The target is a phosphopantetheine binding protein from Micromonosporaceae, possibly a single domain of it.

Target sequence: MAGPEVTAADLPDVILTTLAPEDRYAYLVGLVRVETAILIGRTDPGVVLAGTAFADLGLTSVQAAVLPRRLARLTGIPLPAGLVADHPTPAAAAALIHDELFGDPLPDLLATIDALRSAAGRLGAGGRGRLVARLHDLLTDLDDTRHGPREAT

Starting binder sequence: SEERIRRAAREIERQFRGFVRRGELTLRVKFKLLVGLDILLARSKDPGTKAAIRRLMRRIRAAPV

Folding the sequences together gives this model.
Amino acid sequence: MAGPEVTAADLPDVILTTLAPEDRYAYLVGLVRVETAILIGRTDPGVVLAGTAFADLGLTSVQAAVLPRRLARLTGIPLPAGLVADHPTPAAAAALIHDELFGDPLPDLLATIDALRSAAGRLGAGGRGRLVARLHDLLTDLDDTRHGPREAT
Amino acid sequence: SEERIRRAAREIERQFRGFVRRGELTLRVKFKLLVGLDILLARSKDPGTKAAIRRLMRRIRAAPV
Repeated sequence: MAGPEVTAADLPDVILTTLAPEDRYAYLVGLVRVETAILIGRTDPGVVLAGTAFADLGLTSVQAAVLPRRLARLTGIPLPAGLVADHPTPAAAAALIHDELFGDPLPDLLATIDALRSAAGRLGAGGRGRLVARLHDLLTDLDDTRHGPREAT
Repeated sequence: SEERIRRAAREIERQFRGFVRRGELTLRVKFKLLVGLDILLARSKDPGTKAAIRRLMRRIRAAPV
């Protein structure tokens, strides 16, 4: 047996990578429509219109709690439990998923670093040392290299 | 491009064959494959490519789970 085997859970990622970037959103809309159709007991995903609110498609509040977990399993990323409430159509849910998978994380990461810098000024020496150690781990991961010997700090 | 579309369709076919060979084909796997092929079908402008995609979609729909 040669080569890695793609599981059912990994298949959407393989297809997303295979498709052109401009087709990825449409694929995610299709996935949301399929999962919604299955969840509400319909055999034809075509009855799940991308622009129709989940509530108008017949999604119950219990099903609305289930759908994000199923989509998270399919896409391999965590999704908020309030997904259906905050993104009430298949098109809107797919847009969130697309942004989470392919959106640029840099602005949010930089904002997080700025907040960390502001908060770090309130740390005592012990807390500062532990934070520095954790940040060194991050820098090592980002550089994909190891520099110098380990230090006790 | 049409070559990119054909390459993507062949990749989806390889995945389909793998799931069949392993006995892991399910309705959900079929839908994941078919959504991808439907997108490629809509994008292609070449009748030969369209015919090949349609034939693959029929094979996937007909395959036992």

None of these binders has been made or tested, so all structures and binding effects are predictions.

## Mutant 1

Q: What does R43H do to the starting binder?

A: It is predicted to be neutral. In the binder's second helix, arginine's salt bridge to target D23 gives way to a histidine hydrogen bond, apparently an even trade. The starting binder remains the best design so far.

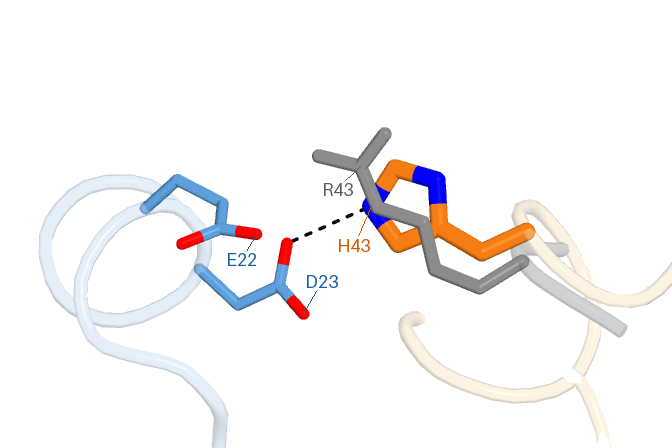
R43H beside target E22 and D23, with the old side chain gray, the new one orange and target residues blue. Throughout, dashed lines are the polar contacts of just the one model drawn; the discussion ignores those that don't recur across predictions.

## Mutant 2

Q: How does R4A/F19R/V35T fare?

A: Predicted binding is much weaker, and the mutant is dropped. In the first helix, binder F19 lay against target V6, T7, A8 and L11, whereas arginine only grazes A8 and D10. Binder T35 keeps target Y27 but loses G30, and A4 gives up only marginal contacts. Lost nonpolar packing is a plausible cause.

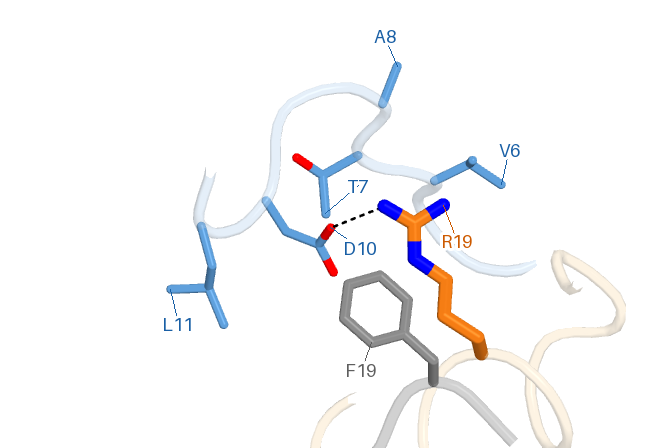
F19R with target V6, T7, A8, D10 and L11.

## Mutant 3

Q: What happens with A8S/V29M/G36F?

A: The mutant is far less likely to bind, by the model, and cannot be placed reliably. Binder G36 sat near target I15, L19 and Y27, where a ring may not fit, though the other replacements could also be responsible. None is kept.

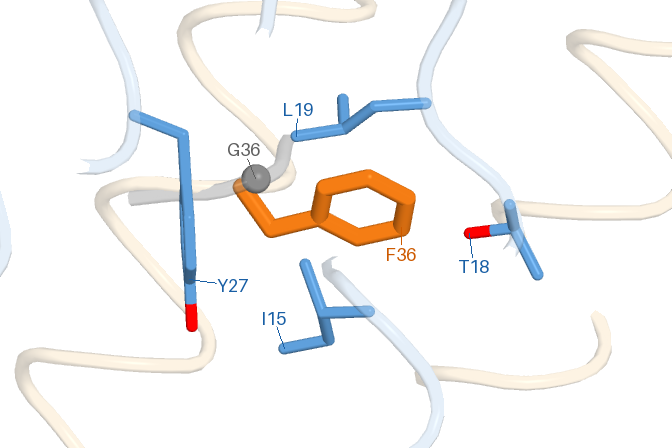
G36F with target I15, T18, L19 and Y27.

## Mutant 4

Q: What is the effect of F31Y/V35A/G36N?

A: It is predicted to be strongly deleterious, leaving no dependable pose, and is discarded. Binder F31 rested on target V34 and P45, and binder V35 on target Y27 and G30. Adding polar groups while trimming the valine may spoil this largely nonpolar fit.

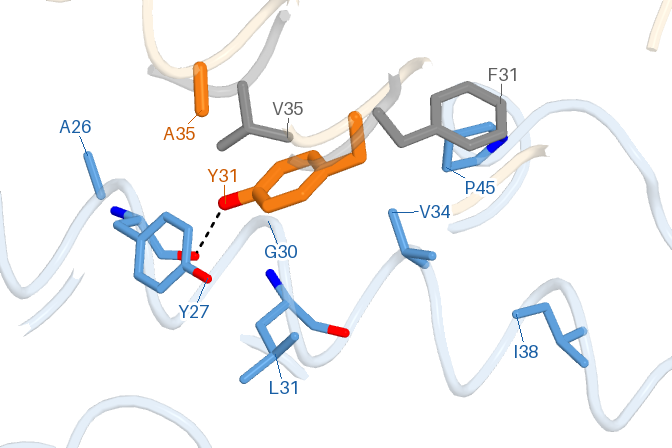
F31Y/V35A with target Y27, G30, V34, P45 and their neighbors.

## Mutant 5

Q: What does R43N do?

A: Predicted affinity is higher, making this the best design so far. Asparagine replaces the salt bridge to target D23 with a hydrogen bond. Histidine did likewise without benefit, so the contacts alone do not explain the gain.

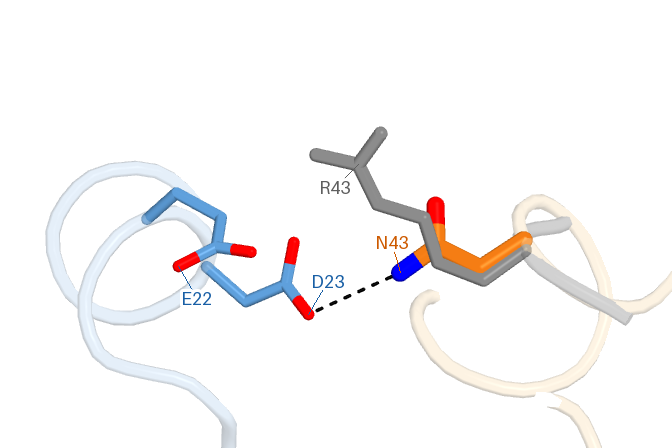
R43N beside target E22 and D23.

## Mutant 6

Q: How does F19L/R28Y/F31I compare?

A: The modelled interaction gets stronger, and all three replacements carry forward. Binder R28 paired with target E35 but lay near the like-charged R70. Tyrosine instead leans on target R73 and L74, and binder K32 now hydrogen-bonds to the L74 backbone. Binder L19 only brushes target A8, while binder I31 keeps target V34 but loses P45. Relief of charge repulsion may help, although no replacement is tested alone.

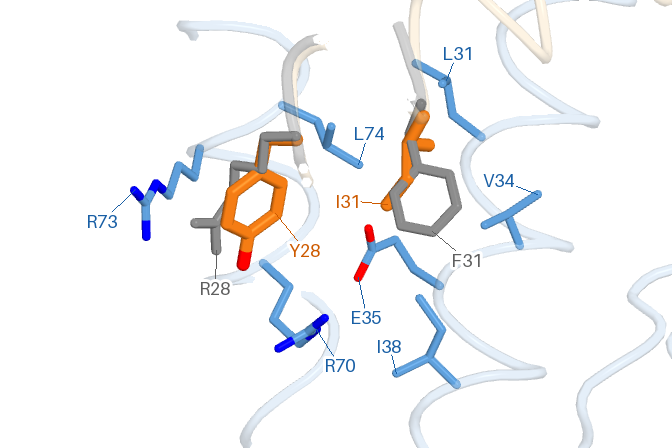
R28Y/F31I with target V34, E35, R70, R73 and L74, the old binder overlaid on the new pose.

## Mutant 7

Q: What follows from L19F?

A: Predicted binding is much weaker, so leucine stays. The ring reaches target T7 without regaining its earlier hold on A8 and L11, and binder K32 loses its hydrogen bond to target L74. With these neighbors, phenylalanine may be unable to settle without disturbing the second helix.

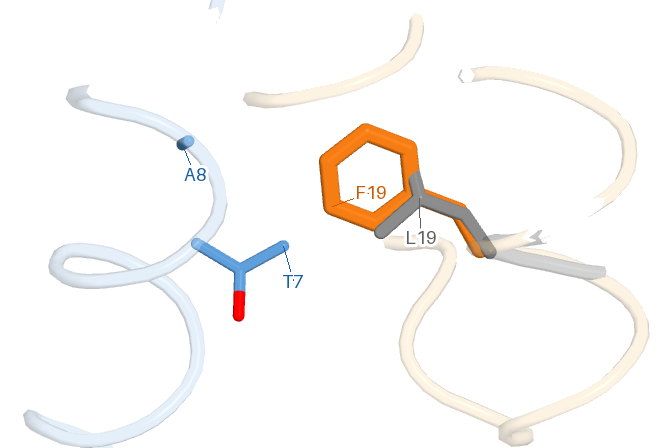
L19F near target T7 and A8, the old binder overlaid on the new pose.

## Mutant 8

Q: What about R22F/Y28D/V35S?

A: Predicted affinity is far lower, the pose is uncertain, and the mutant is set aside. Binder R22 had no steady contact, but Y28 touched target R73 and L74, and binder V35 met target Y27, G30 and L31. Small polar side chains probably cover these surfaces poorly.

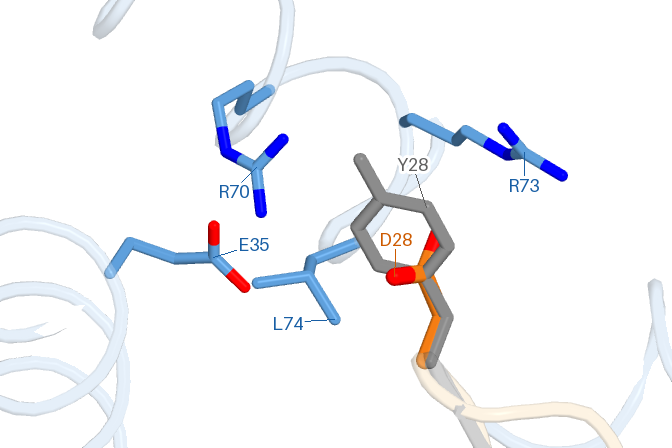
Y28D with target E35, R70, R73 and L74, the mutant overlaid on the earlier pose.

## Mutant 9

Q: How does I31R/K32E/V35F fare?

A: It is predicted to be strongly deleterious and is dropped, with no reliable placement. It puts a charge where binder I31 met target V34, reverses the charge that bonded to target L74's backbone, and enlarges position 35. Any of these could be disruptive.

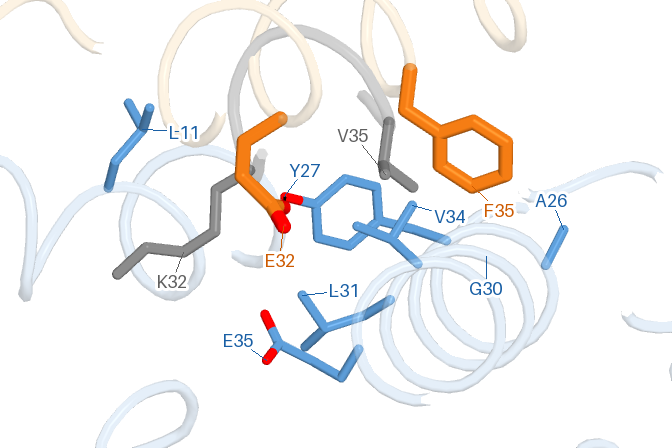
K32E/V35F with target Y27, G30, L31, E35 and their neighbors.

## Mutant 10

Q: What does R4N/V35Y/L40M do?

A: The mutant is much less likely to bind, by the model, and is not kept. Binder R4 had a salt bridge to target E22, and L40 touched target L19. Tyrosine may be too bulky against target Y27 and G30, but without a trustworthy pose that is conjecture.

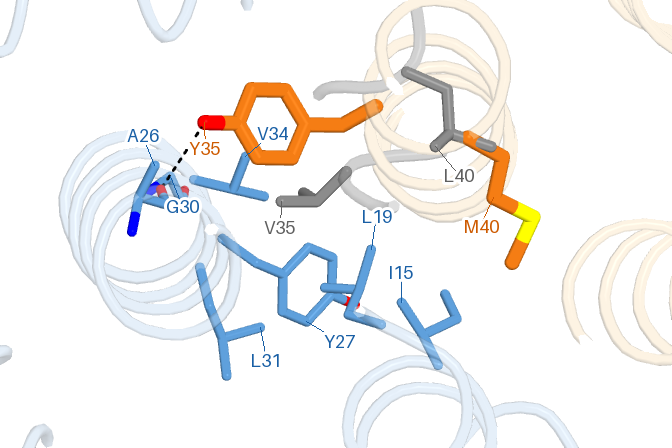
V35Y/L40M with target L19, Y27, G30, L31 and their neighbors.

## Mutant 11

Q: What happens with L19F/I31L/K32Y?

A: Predicted binding is stronger, and this becomes the best design so far. Binder K32 touched target L74. Tyrosine nestles among target L11, P12, L31, V34 and L74, hydrogen-bonds to E35, and makes a backbone hydrogen bond with Y27. A ring with a polar tip seems well suited to this greasy site bordered by an acid.

Binder L31 adds target P45, binder Y28 shifts onto target E35 and I38, and binder F19 again covers target V6, T7, A8 and L11. Since L19F alone was predicted to be deleterious, its effect evidently depends on the accompanying replacements.

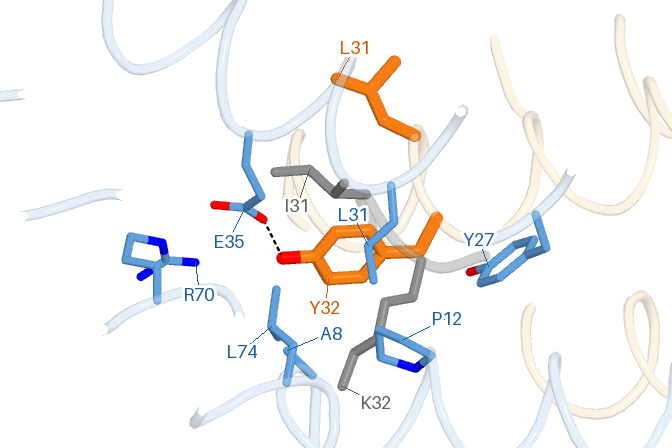
I31L/K32Y with target P12, Y27, L31, E35, L74 and their neighbors.

## Mutant 12

Q: What is the effect of V29Y?

A: The modelled interaction gets weaker, so valine stays. Binder V29 touched target A8 and L11. Tyrosine keeps L11 and hydrogen-bonds to the backbone of target V6 and T7, but both it and binder F19 lose target A8. The new bonds may not repay the disturbed packing.

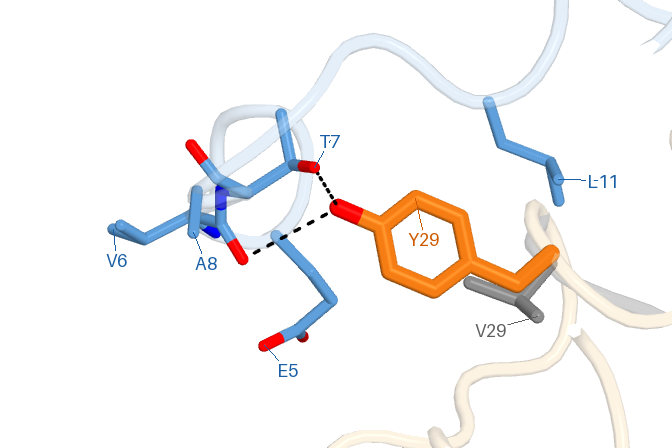
V29Y with target E5, V6, T7, A8 and L11.

## Mutant 13

Q: How does R4E/E11F/V35I compare?

A: Predicted affinity is about the same, and the mutant is not adopted. Binder F11 adds target V14 to its T18 contact, and binder I35 adds target V34. However, binder E4 loses target A20, Q15 loses target V14, and F19 loses target V6. Gains and losses may cancel.

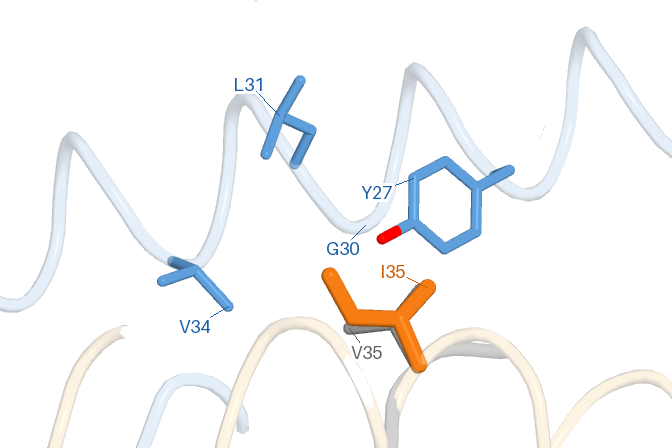
V35I with target Y27, G30, L31 and V34.

## Mutant 14

Q: What follows from R22I/E24N/G36S?

A: Predicted binding is far weaker, with no credible pose, and the mutant is discarded. Isoleucine cannot reproduce binder R22's salt bridge to target E5 or its hydrogen bond to the V6 backbone. Binder E24, in the loop, had no steady contact. Serine may crowd the space at binder G36, but the causes cannot be separated.

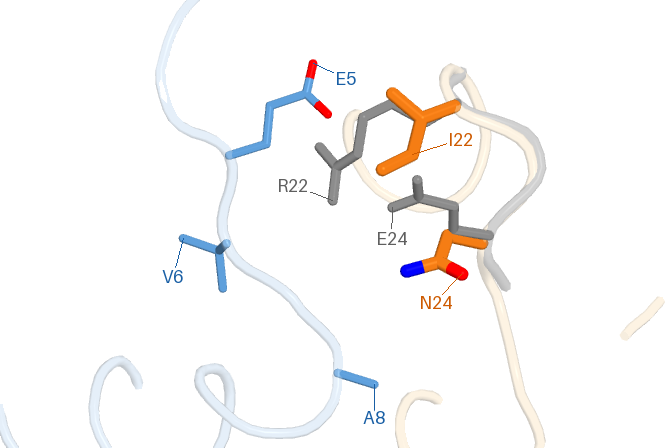
R22I/E24N near target E5, V6 and A8, the mutant overlaid on the earlier pose.

## Mutant 15

Q: What about E11V/R22W/L40Q?

A: It is predicted to be neutral and is not carried forward. Binder W22 leaves target E5 and V6 for A2, G3 and P4, while binder R14 and Q15 take over bonding to E5, perhaps compensating. Binder V11 and Q40 still touch target T18 and L19, respectively.

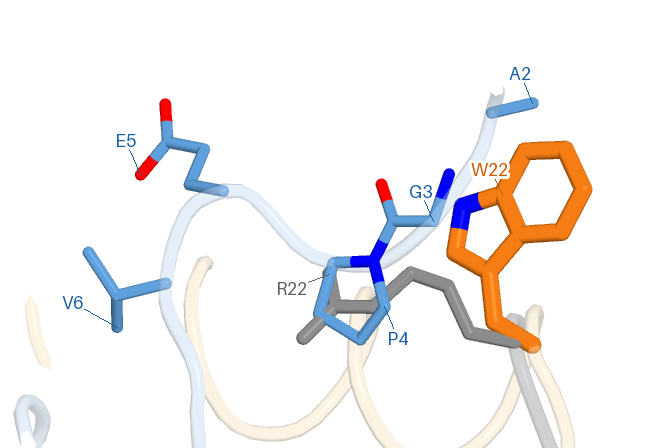
R22W with target A2, G3, P4, E5 and V6.

## Mutant 16

Q: What does N43K do?

A: Predicted binding is essentially unchanged, so asparagine stays. Lysine replaces the hydrogen bond to target D23 with salt bridges to E22 and D23. Such pairs may gain little when they compete with water.

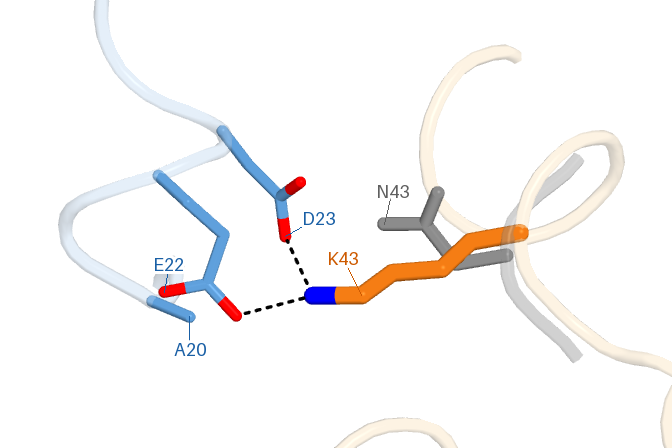
N43K with target A20, E22 and D23.

## Mutant 17

Q: How does A8K/E24K/L27Q fare?

A: The modelled interaction holds level, and the mutant is not adopted. Binder K8 reaches target T18 and hydrogen-bonds to its backbone, where alanine hardly touched. Binder K24 skims target E5, while Q27 loosens leucine's contact with target T43. These seem to be peripheral trades.

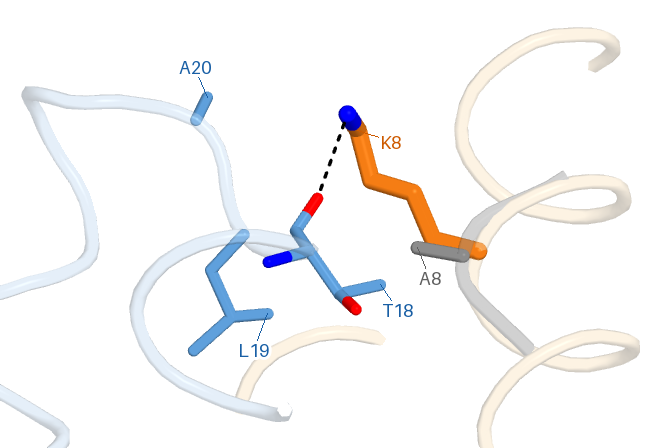
A8K with target T18, L19 and A20.

## The final design

Mutant 11 is the best overall, with a confidently modelled interface and much stronger predicted binding than the start. Its net replacements are R28Y/F31L/K32Y/R43N.

Final binder sequence: SEERIRRAAREIERQFRGFVRRGELTLYVKLYLLVGLDILLANSKDPGTKAAIRRLMRRIRAAPV

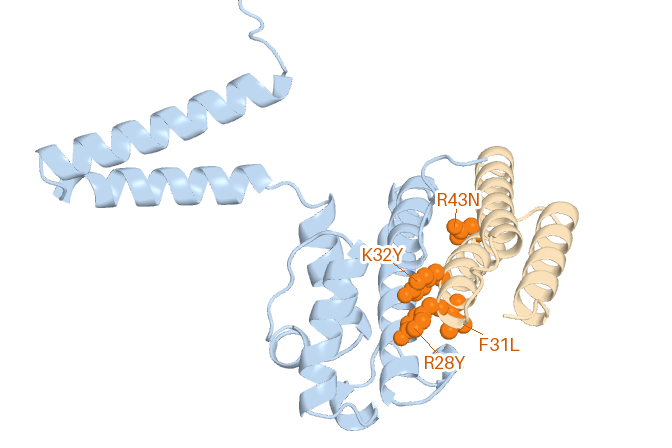
The final complex, with the target pale blue, the binder pale orange and side chains that differ from the start as orange spheres.

## What this target wants

The predictions favor a largely nonpolar core on the binder's second helix. Binder Y32 sits among target L11, P12, L31, V34 and L74, bonding to E35. Binder Y28 covers target E35, I38 and R70, and binder L31 meets target V34 and P45. These arrived in combinations, so their individual shares are unknown. Binder F19 suits target V6 through A8 and L11 in this setting, with compact V29 beside it.

At binder position 35, facing target Y27 and G30, the predictions favor valine or isoleucine, followed by glycine at 36. Every other choice at either position came with much weaker predicted binding, though always alongside further replacements. Toward the edge, they favor asparagine or lysine at 43 for target D23, and a polar partner such as R22 for target E5.

They argue against tyrosine at binder position 29 and, less certainly, against charges at 19 or 31. Extra hydrogen bonds or salt bridges alone are no assurance of higher predicted affinity.